A minibinder against a gammaproteobacterial BRCT domain-containing protein

We begin with a helical minibinder of 66 residues. It lays its first helix across the target, a BRCT domain-containing protein from Gammaproteobacteria, while its second helix reaches one edge of the site. None of the binders here has been made or tested; the structures and the effects on binding are all predictions.

Here is the target: MASQKPTMILLSKTDLTEEEISQLSDAEAWQIIYSTRAKKVVDSRLQVCFTGFGTTEKNELTEMASANNFNVVKSVTKKLDFLVGGVNAGPKKLEKAEMQGVQVLTADQFKSLAETGEIPEVQVG

And here is the starting design: SERNARMLRTIKFRTKNTLKADMSFEEKRRRLRRLLREAEQAPEGVRRAMIEAVEMGLYVLERAAQ

Backbone model:
């Protein structure tokens, strides 16, 4: 397990979790810190998939995603960060997202995320 | 885990976009403090990393105001 100092640096400078860092030796942790490849090990772009939208709206959402440094993917992949569901979102994709713990957003939530970093809460009452 | 890594990537993205958005210092600070509360509720395996990411964002925000 890496010592406290390299652990703190990795937590602040990389996308590695405490869990992932805890499985590194001290030497491995320092190698990542000194290597410019730390960012290259993990593609830093968030992956987003759009489902249940008409062609025009999907194209607009895709352009917004690309402009805001998202990686638009066509399926619920293992690394998918968000599934954005429209009116006609397929039940199989929604089920797969739920099983994998992928957060499902509306189009409005996605737009807010991309523009401001905020994911508005759904009003409950 | 993949879920934890996703949460960390997401909160770092949200922090960065909050800082870049066209809104007031006070609104940015309010939103980053809300994000910090979300980070504090994260699973143990990722909680500290998420908290530190948002705290770095708050630090950057405060320094830009000086």
């Amino acid at each position: 397990m890496a010592s406290q100092k390299p652990t703190m640096i990795l937590l602040s400078k990389t996308d590695l979790t405490e869990e992932e860092i805890s499985q590194l030796s001290d030497a491995e942790a320092w190698q990542i810190i000194y290597s410019t490849r730390a960012k290259k090990v993990v593609d830093s772009r968030l992956q987003v998939c759009f489902t249940g939208f008409g062609t025009t709206e999907k194209n607009e959402l895709t352009e917004m995603a690309s402009a805001n440094n998202f990686n638009v993917v066509k399926s619920v992949t293992k690394k998918l960060d968000f599934l954005v569901g429209g009116v006609n979102a397929g039940p199989k994709k929604l089920e797969k997202a739920e099983m994998q713990g992928v957060q499902v957003l509306t189009a409005d939530q996605f737009k807010s995320l991309a523009e401001t970093g905020e994911i508005p809460e759904v009003q409950v009452g | 885990s993949e879920r934890n890594a996703r949460m960390l990537r997401t909160i770092k993205f949200r922090t960065k976009n909050t800082l870049k958005a066209d809104m007031s210092f006070e609104e940015k600070r309010r939103r980053l403090r809300r994000l910090l509360r979300e980070a504090e509720q994260a699973p143990e395996g990722v909680r500290r990393a998420m908290i530190e990411a948002v705290e770095m964002g708050l630090y950057v925000l405060e320094r830009a105001a000086q």

Follow the binder's first helix with me. Arg6 hydrogen-bonds to the target backbone at Leu80, Gln100 and Gly101, and Arg9 forms a salt bridge with target Asp81. Thr10 rests on target Phe82, and Phe13 on target Leu46, Phe70 and Leu113. Arg14, Asn17 and Thr18 then bond to the target backbone between Leu113 and Gly117. From the second helix, Arg31 reaches target Thr116 and Arg34 pairs with target Glu118. Each candidate makes one substitution in the best design so far, which we call the reference.

1. We start in the first helix with p.Arg14Lys. Per the model, it probably lowers affinity for the target a great deal. Arginine lies against target Leu113, Gly117 and Ile119 and hydrogen-bonds to the Gly117 backbone; with lysine, the binder cannot be placed reliably. The charge is retained, so the likely loss is arginine's reach and its flat, hydrogen-bonding guanidinium group.

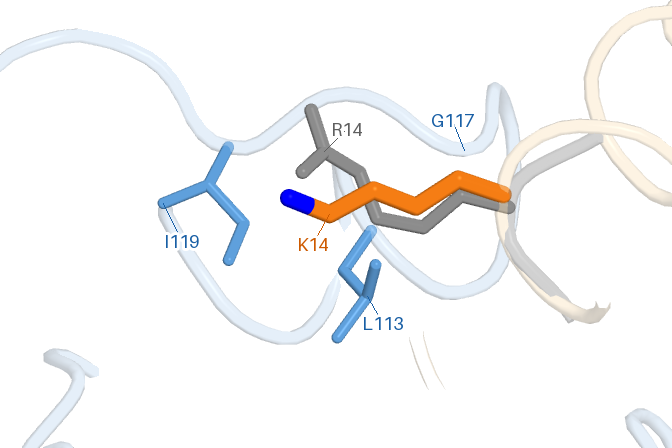
Here is p.Arg14Lys, with the old side chain in gray, the new one in orange, and target Leu113, Gly117 and Ile119 in blue. Dashes in these pictures mark polar contacts in a single prediction; the text follows the consensus of the predictions, so the two can differ.

2. Under p.Arg14Gln, at the same position, predicted affinity goes down. Again there is no dependable pose to inspect. Glutamine can donate hydrogen bonds, but it is shorter and neutral, and it may be unable to cover target Leu113 and Ile119 while reaching the Gly117 backbone.

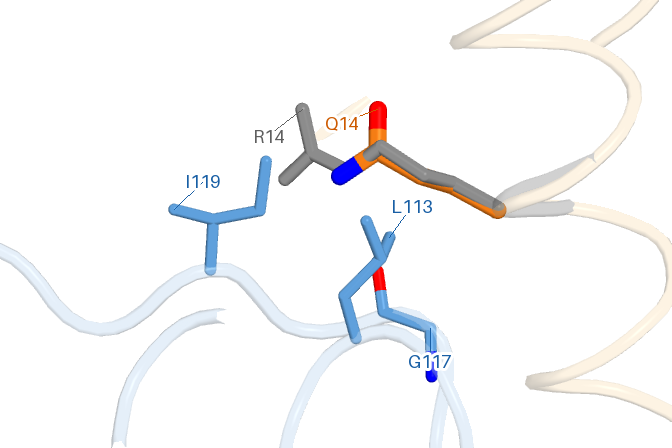
The p.Arg14Gln variant is laid onto the reference pose, beside target Leu113, Gly117 and Ile119.

3. Now to the third helix. What p.Arg47Val does to predicted binding, relative to the reference, is reduce it. Neither side chain keeps a consistent contact with the target, although the pose moves, so the contacts offer no explanation. Valine's branched side chain is a relatively poor fit for helices, which might matter.

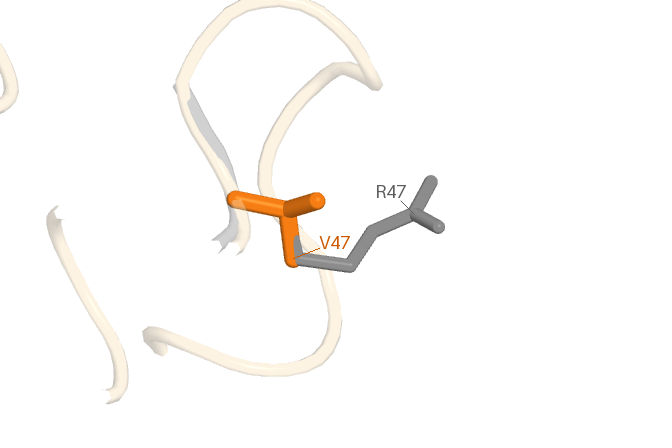
For p.Arg47Val, the old binder is laid onto the new pose, with no target residue near enough to draw.

4. The next candidate carries p.Gly45Ala, in a binder loop, and the model suggests that it leaves affinity about where it was. The binder sits somewhat differently, but neither residue engages the target steadily, and the added methyl group appears to be tolerated. The starting design remains our reference.

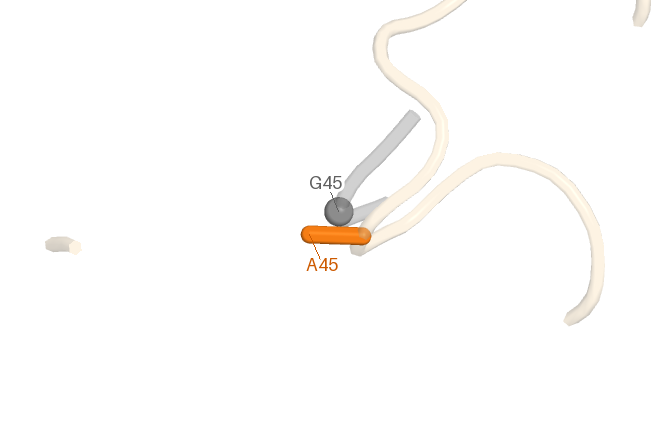
This close-up shows p.Gly45Ala, with no target residue within drawing range.

5. With p.Ser1Thr, at the binder's amino terminus, computed affinity falls. Serine has no lasting contact with the target, and threonine gains none. The pose changes, but the contacts do not tell us why so modest a substitution should cost anything.

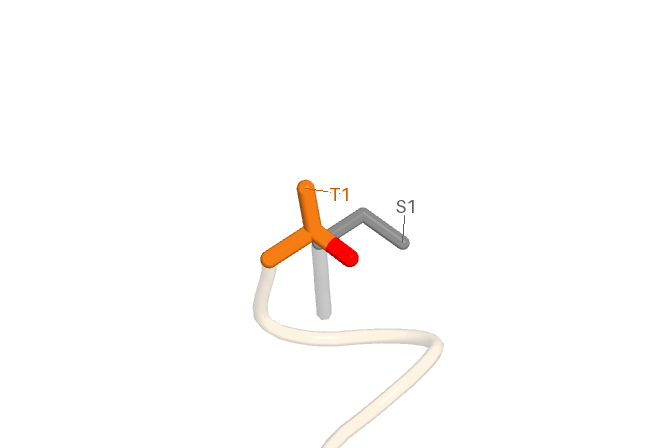
We see p.Ser1Thr with the old binder superposed on the new pose and no target residue nearby.

6. Back in the first helix, the predicted effect of p.Phe13Tyr is to improve binding. The ring still nestles against target Leu46, Phe70 and Leu113, and in an adjusted pose the residue also hydrogen-bonds to the backbone of target Asn68. Tyrosine seems to suit a hydrophobic patch with a polar rim, its ring covering the patch and its hydroxyl meeting the rim. This candidate becomes the reference.

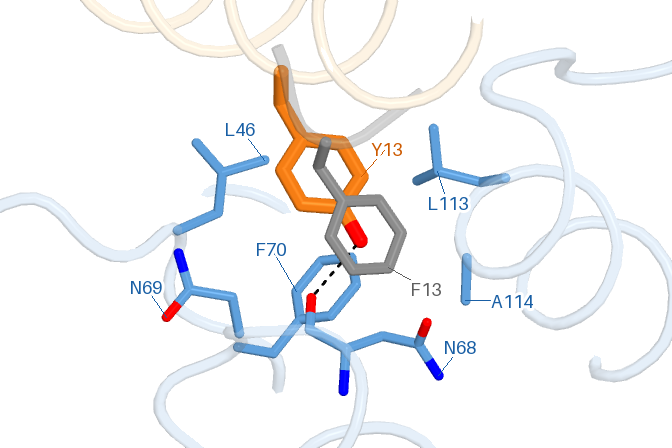
Around p.Phe13Tyr are target Leu46, Asn68, Asn69, Phe70, Leu113 and Ala114.

7. Per the model, p.Arg3His, near the start of the first helix, probably makes little difference to affinity. Arginine only grazes target Gln100 and Gly101, and histidine, with the binder repositioned, grazes Gly101. There is apparently little to lose or gain in this exchange, and Arg3 stays.

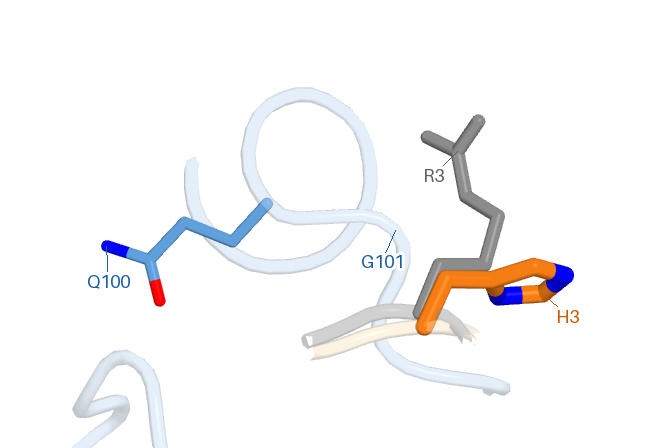
The site of p.Arg3His appears with target Gln100 and Gly101.

8. Under p.Thr10Ile, in the middle of the first helix, predicted affinity goes up. Both side chains lean on target Phe82, though the pose moves. Isoleucine replaces a small, partly polar side chain with a larger hydrocarbon one, plausibly a better partner for an aromatic ring. The reference now carries both Ile10 and Tyr13.

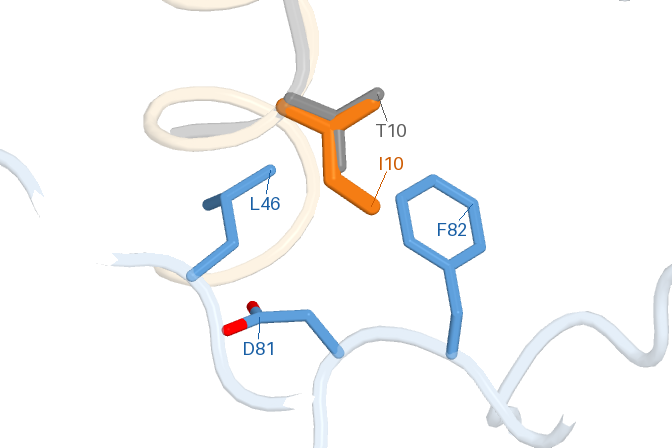
Here p.Thr10Ile is drawn with target Leu46, Asp81 and Phe82.

9. We turn to the second helix. What p.Arg34Gln does to modelled binding is reduce it sharply. Arginine forms a salt bridge with target Glu118, whereas neutral glutamine finds no stable partner, and the binder shifts. That suggests a positive charge is valuable opposite this acidic loop residue.

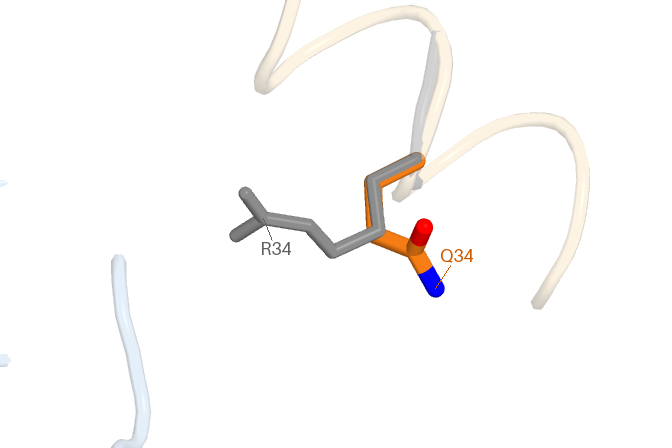
For p.Arg34Gln, the old binder is overlaid on the new pose, and no target residue is close enough to show.

10. The next candidate is p.Tyr13Phe, which restores the original ring while keeping Ile10. By the model's account, it probably weakens affinity greatly. Packing against target Leu46, Phe70 and Leu113 survives, but the hydrogen bond to the Asn68 backbone goes, and a new contact between binder Met23 and target Thr116 does not appear to compensate. This supports our reading of the hydroxyl, and Tyr13 is retained.

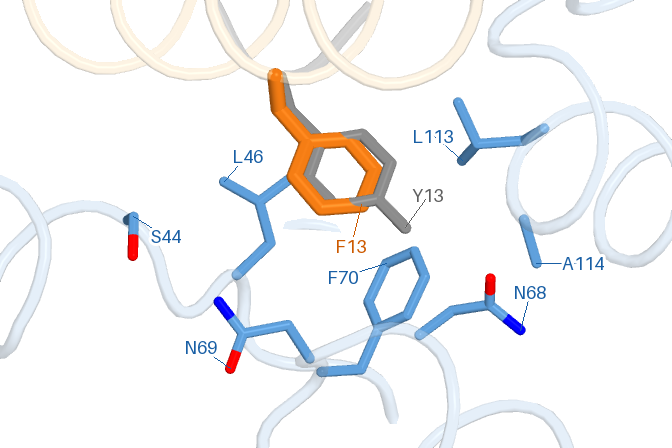
The view of p.Tyr13Phe includes target Leu46, Asn68, Phe70 and Leu113.

11. Under p.Glu2Gly, at the start of the first helix, expected affinity drops. Glutamate brushes target Lys78 and Lys79; glycine makes no regular contact, and the pose alters. The binder may lose a loose attraction to those lysines, or flexible glycine may fray the helix. We cannot separate these explanations here.

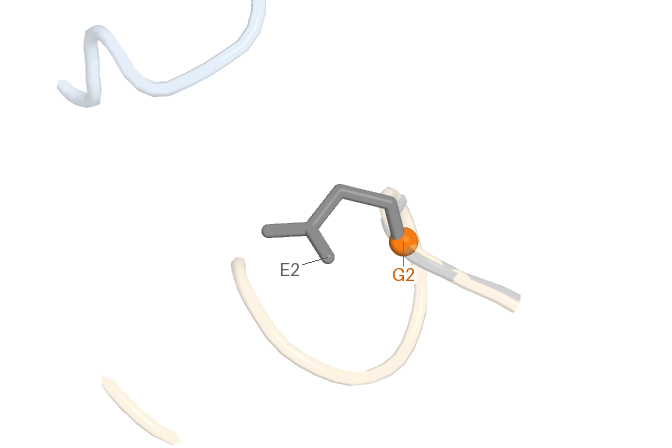
The old binder is laid onto the new pose for p.Glu2Gly, with no target residue in range.

12. In the second helix again, what p.Arg34Lys does to predicted binding is essentially nothing. The salt bridge to target Glu118 gives way to a glancing contact as the binder resettles. Set beside the glutamine candidate, this suggests that a nearby positive charge may be enough, even without close pairing. The reference keeps Arg34.

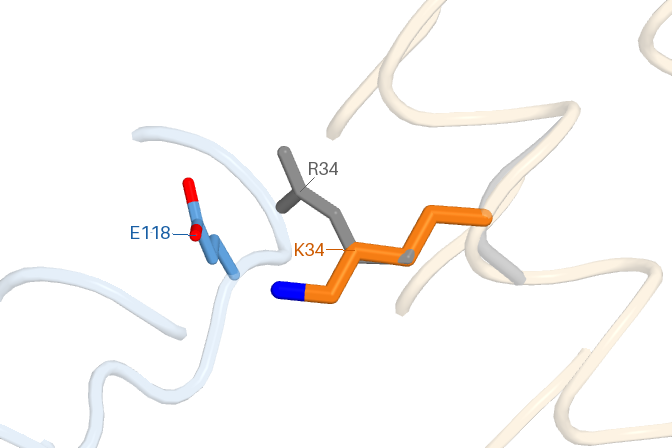
Target Glu118 is shown beside p.Arg34Lys, with the old binder placed on the new pose.

13. One turn earlier in that helix comes p.Arg31Asp, which the model says probably lowers affinity. In the current reference, Arg31 hydrogen-bonds to target Thr116 and also forms a salt bridge with Glu118. Aspartate loses these interactions and, in a changed pose, sits against Glu118, negative charge beside negative charge. Both the lost bonds and the repulsion could contribute.

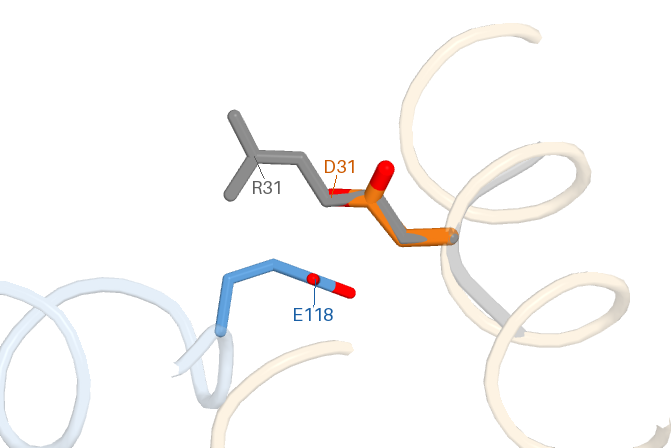
We see p.Arg31Asp and target Glu118, with the old binder superposed on the new pose.

14. Under p.Arg14Ile, back in the first helix, predicted affinity falls steeply. Arginine combines packing on target Leu113, Gly117 and Ile119 with a bond to the Gly117 backbone. Isoleucine's side chain cannot make that bond, and no trustworthy pose emerges. Taken with lysine and glutamine, it suggests that charge, polarity or hydrophobicity alone cannot stand in for arginine here.

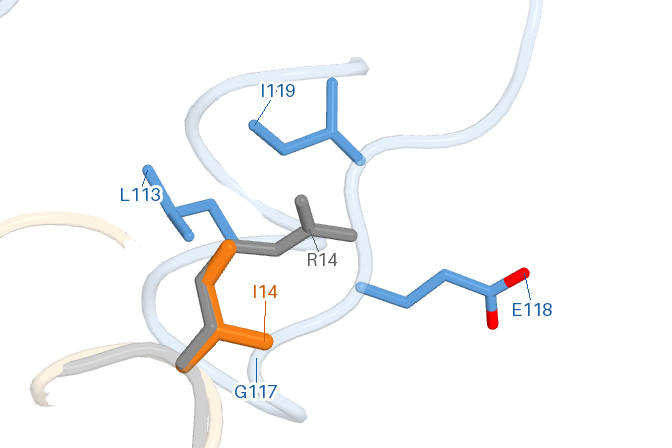
The p.Arg14Ile variant is laid onto the reference pose, near target Leu113, Gly117, Glu118 and Ile119.

15. Earlier in the same helix, the computed effect of p.Arg6Lys is a large reduction in binding. In this reference, arginine hydrogen-bonds to the target backbone at Lys78, Leu80 and Gln100 and rests against Asp81. Lysine keeps the bonds to Lys78 and Leu80 and settles against Lys79, but the binder moves and the Gln100 and Asp81 contacts go. Arginine's broad tip probably bridges separate stretches of backbone in a way that lysine's amino group cannot.

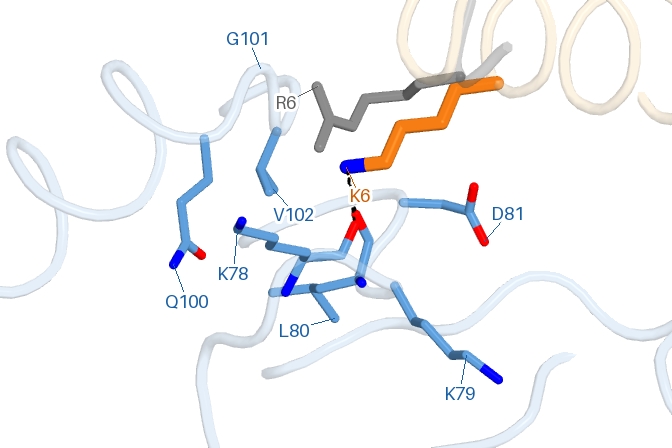
Surrounding p.Arg6Lys are target Lys78, Lys79, Leu80, Asp81, Gln100, Gly101 and Val102.

16. Per the model, p.Arg9Met, a turn further along, probably cuts affinity substantially. The salt bridge to target Asp81 is exchanged for packing on target Leu46. As the pose adjusts, binder Arg6 also loses its contact with Asp81, while binder Met23 and Arg31 gain packing against target Thr116 and Glu118, respectively. The added packing seems a poor trade for a charged partner at Asp81.

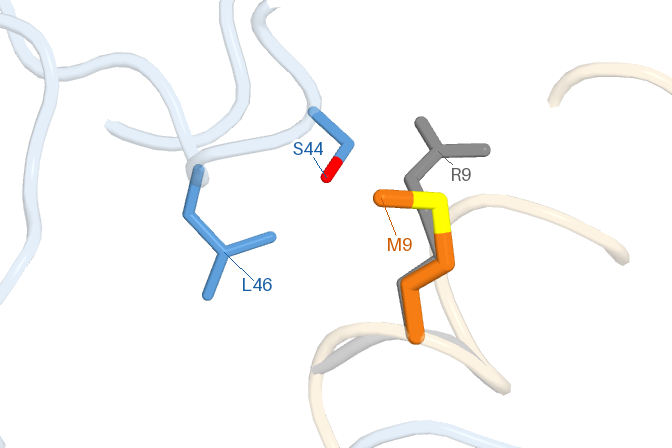
Target Ser44 and Leu46 accompany p.Arg9Met, with the old binder overlaid on the new pose.

17. With p.Asn17Tyr, toward the end of the first helix, predicted affinity goes far down. Asparagine hydrogen-bonds to the target backbone at Leu113 and Ala114, whereas the tyrosine candidate has no well-defined placement. A bulky, rigid ring may simply not fit where the binder runs so close to the target's helix.

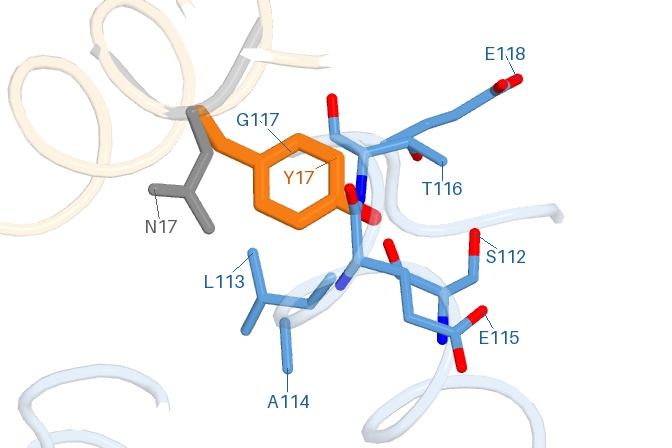
The p.Asn17Tyr variant is laid onto the reference pose, alongside target residues Ser112 through Glu118.

18. At the same position, what p.Asn17Gln does to predicted binding is improve it. Glutamine keeps the hydrogen bond to the backbone of target Ala114 and gives up the one to Leu113, so its own contacts do not explain the gain. The pose moves, and perhaps the longer, flexible amide lets the rest of the binder sit more comfortably. This candidate becomes the reference.

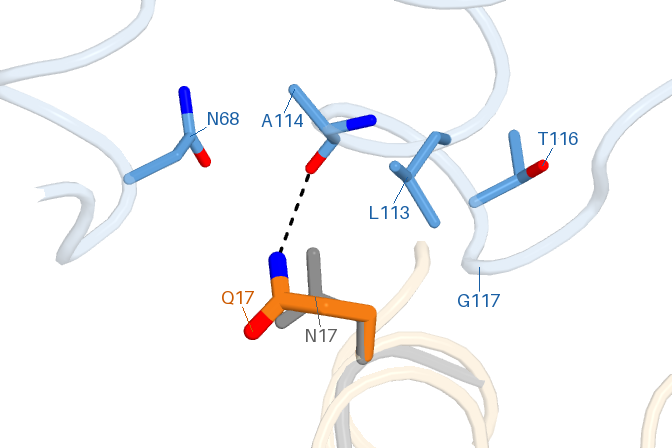
For p.Asn17Gln, the old binder is laid onto the new pose, with target Asn68, Leu113, Ala114, Thr116 and Gly117.

That brings us to the best design overall. It carries p.Thr10Ile, p.Phe13Tyr and p.Asn17Gln, its interface is modelled with confidence, and its predicted binding is far better than that of the starting design.

Here is its sequence: SERNARMLRIIKYRTKQTLKADMSFEEKRRRLRRLLREAEQAPEGVRRAMIEAVEMGLYVLERAAQ

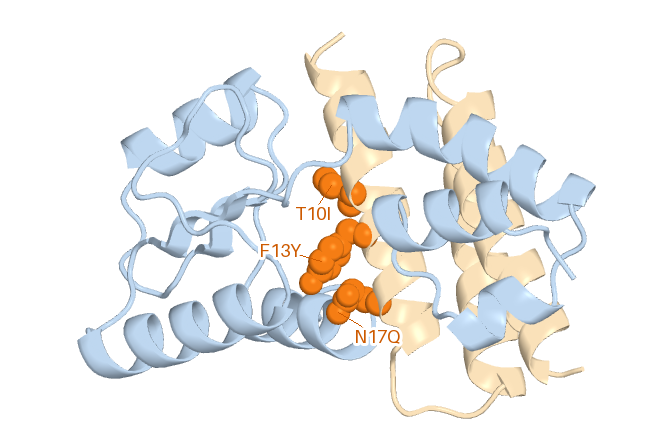
The whole final complex shows the target in pale blue, the binder in pale orange, and the side chains that differ from the start as orange spheres.

So what does this target want from a binder? At the center, the predictions favor a helix that covers the hydrophobic surface formed by target Leu46, Phe70, Phe82 and Leu113. That means a nonpolar side chain such as isoleucine at binder position 10, and tyrosine at 13, where the hydroxyl can reach the backbone of target Asn68. At 17 they favor an amide, glutamine over asparagine, bonding to the backbone of target Ala114. Binder Thr18 bonds to the backbone of target Thr116, where binder Ala21 and Met23 also rest in the final complex, but no candidate probes those positions.

Around that center, the predictions favor arginines facing exposed backbone and acidic side chains. At binder positions 6 and 14, arginine's shape seems to matter, since lysine fares far worse. Position 9 appears to need a positive partner for target Asp81, and positions 31 and 34 do best with positive charge toward target Glu118, with lysine serving about as well at 34.

The same predictions argue against neutralizing binder position 9 or 34, placing an acid at 31, removing the hydroxyl at 13 or putting a large ring at 17. They also counsel care away from the main contacts, where none of the substitutions helps and those at positions 1, 2 and 47 lower the expected affinity.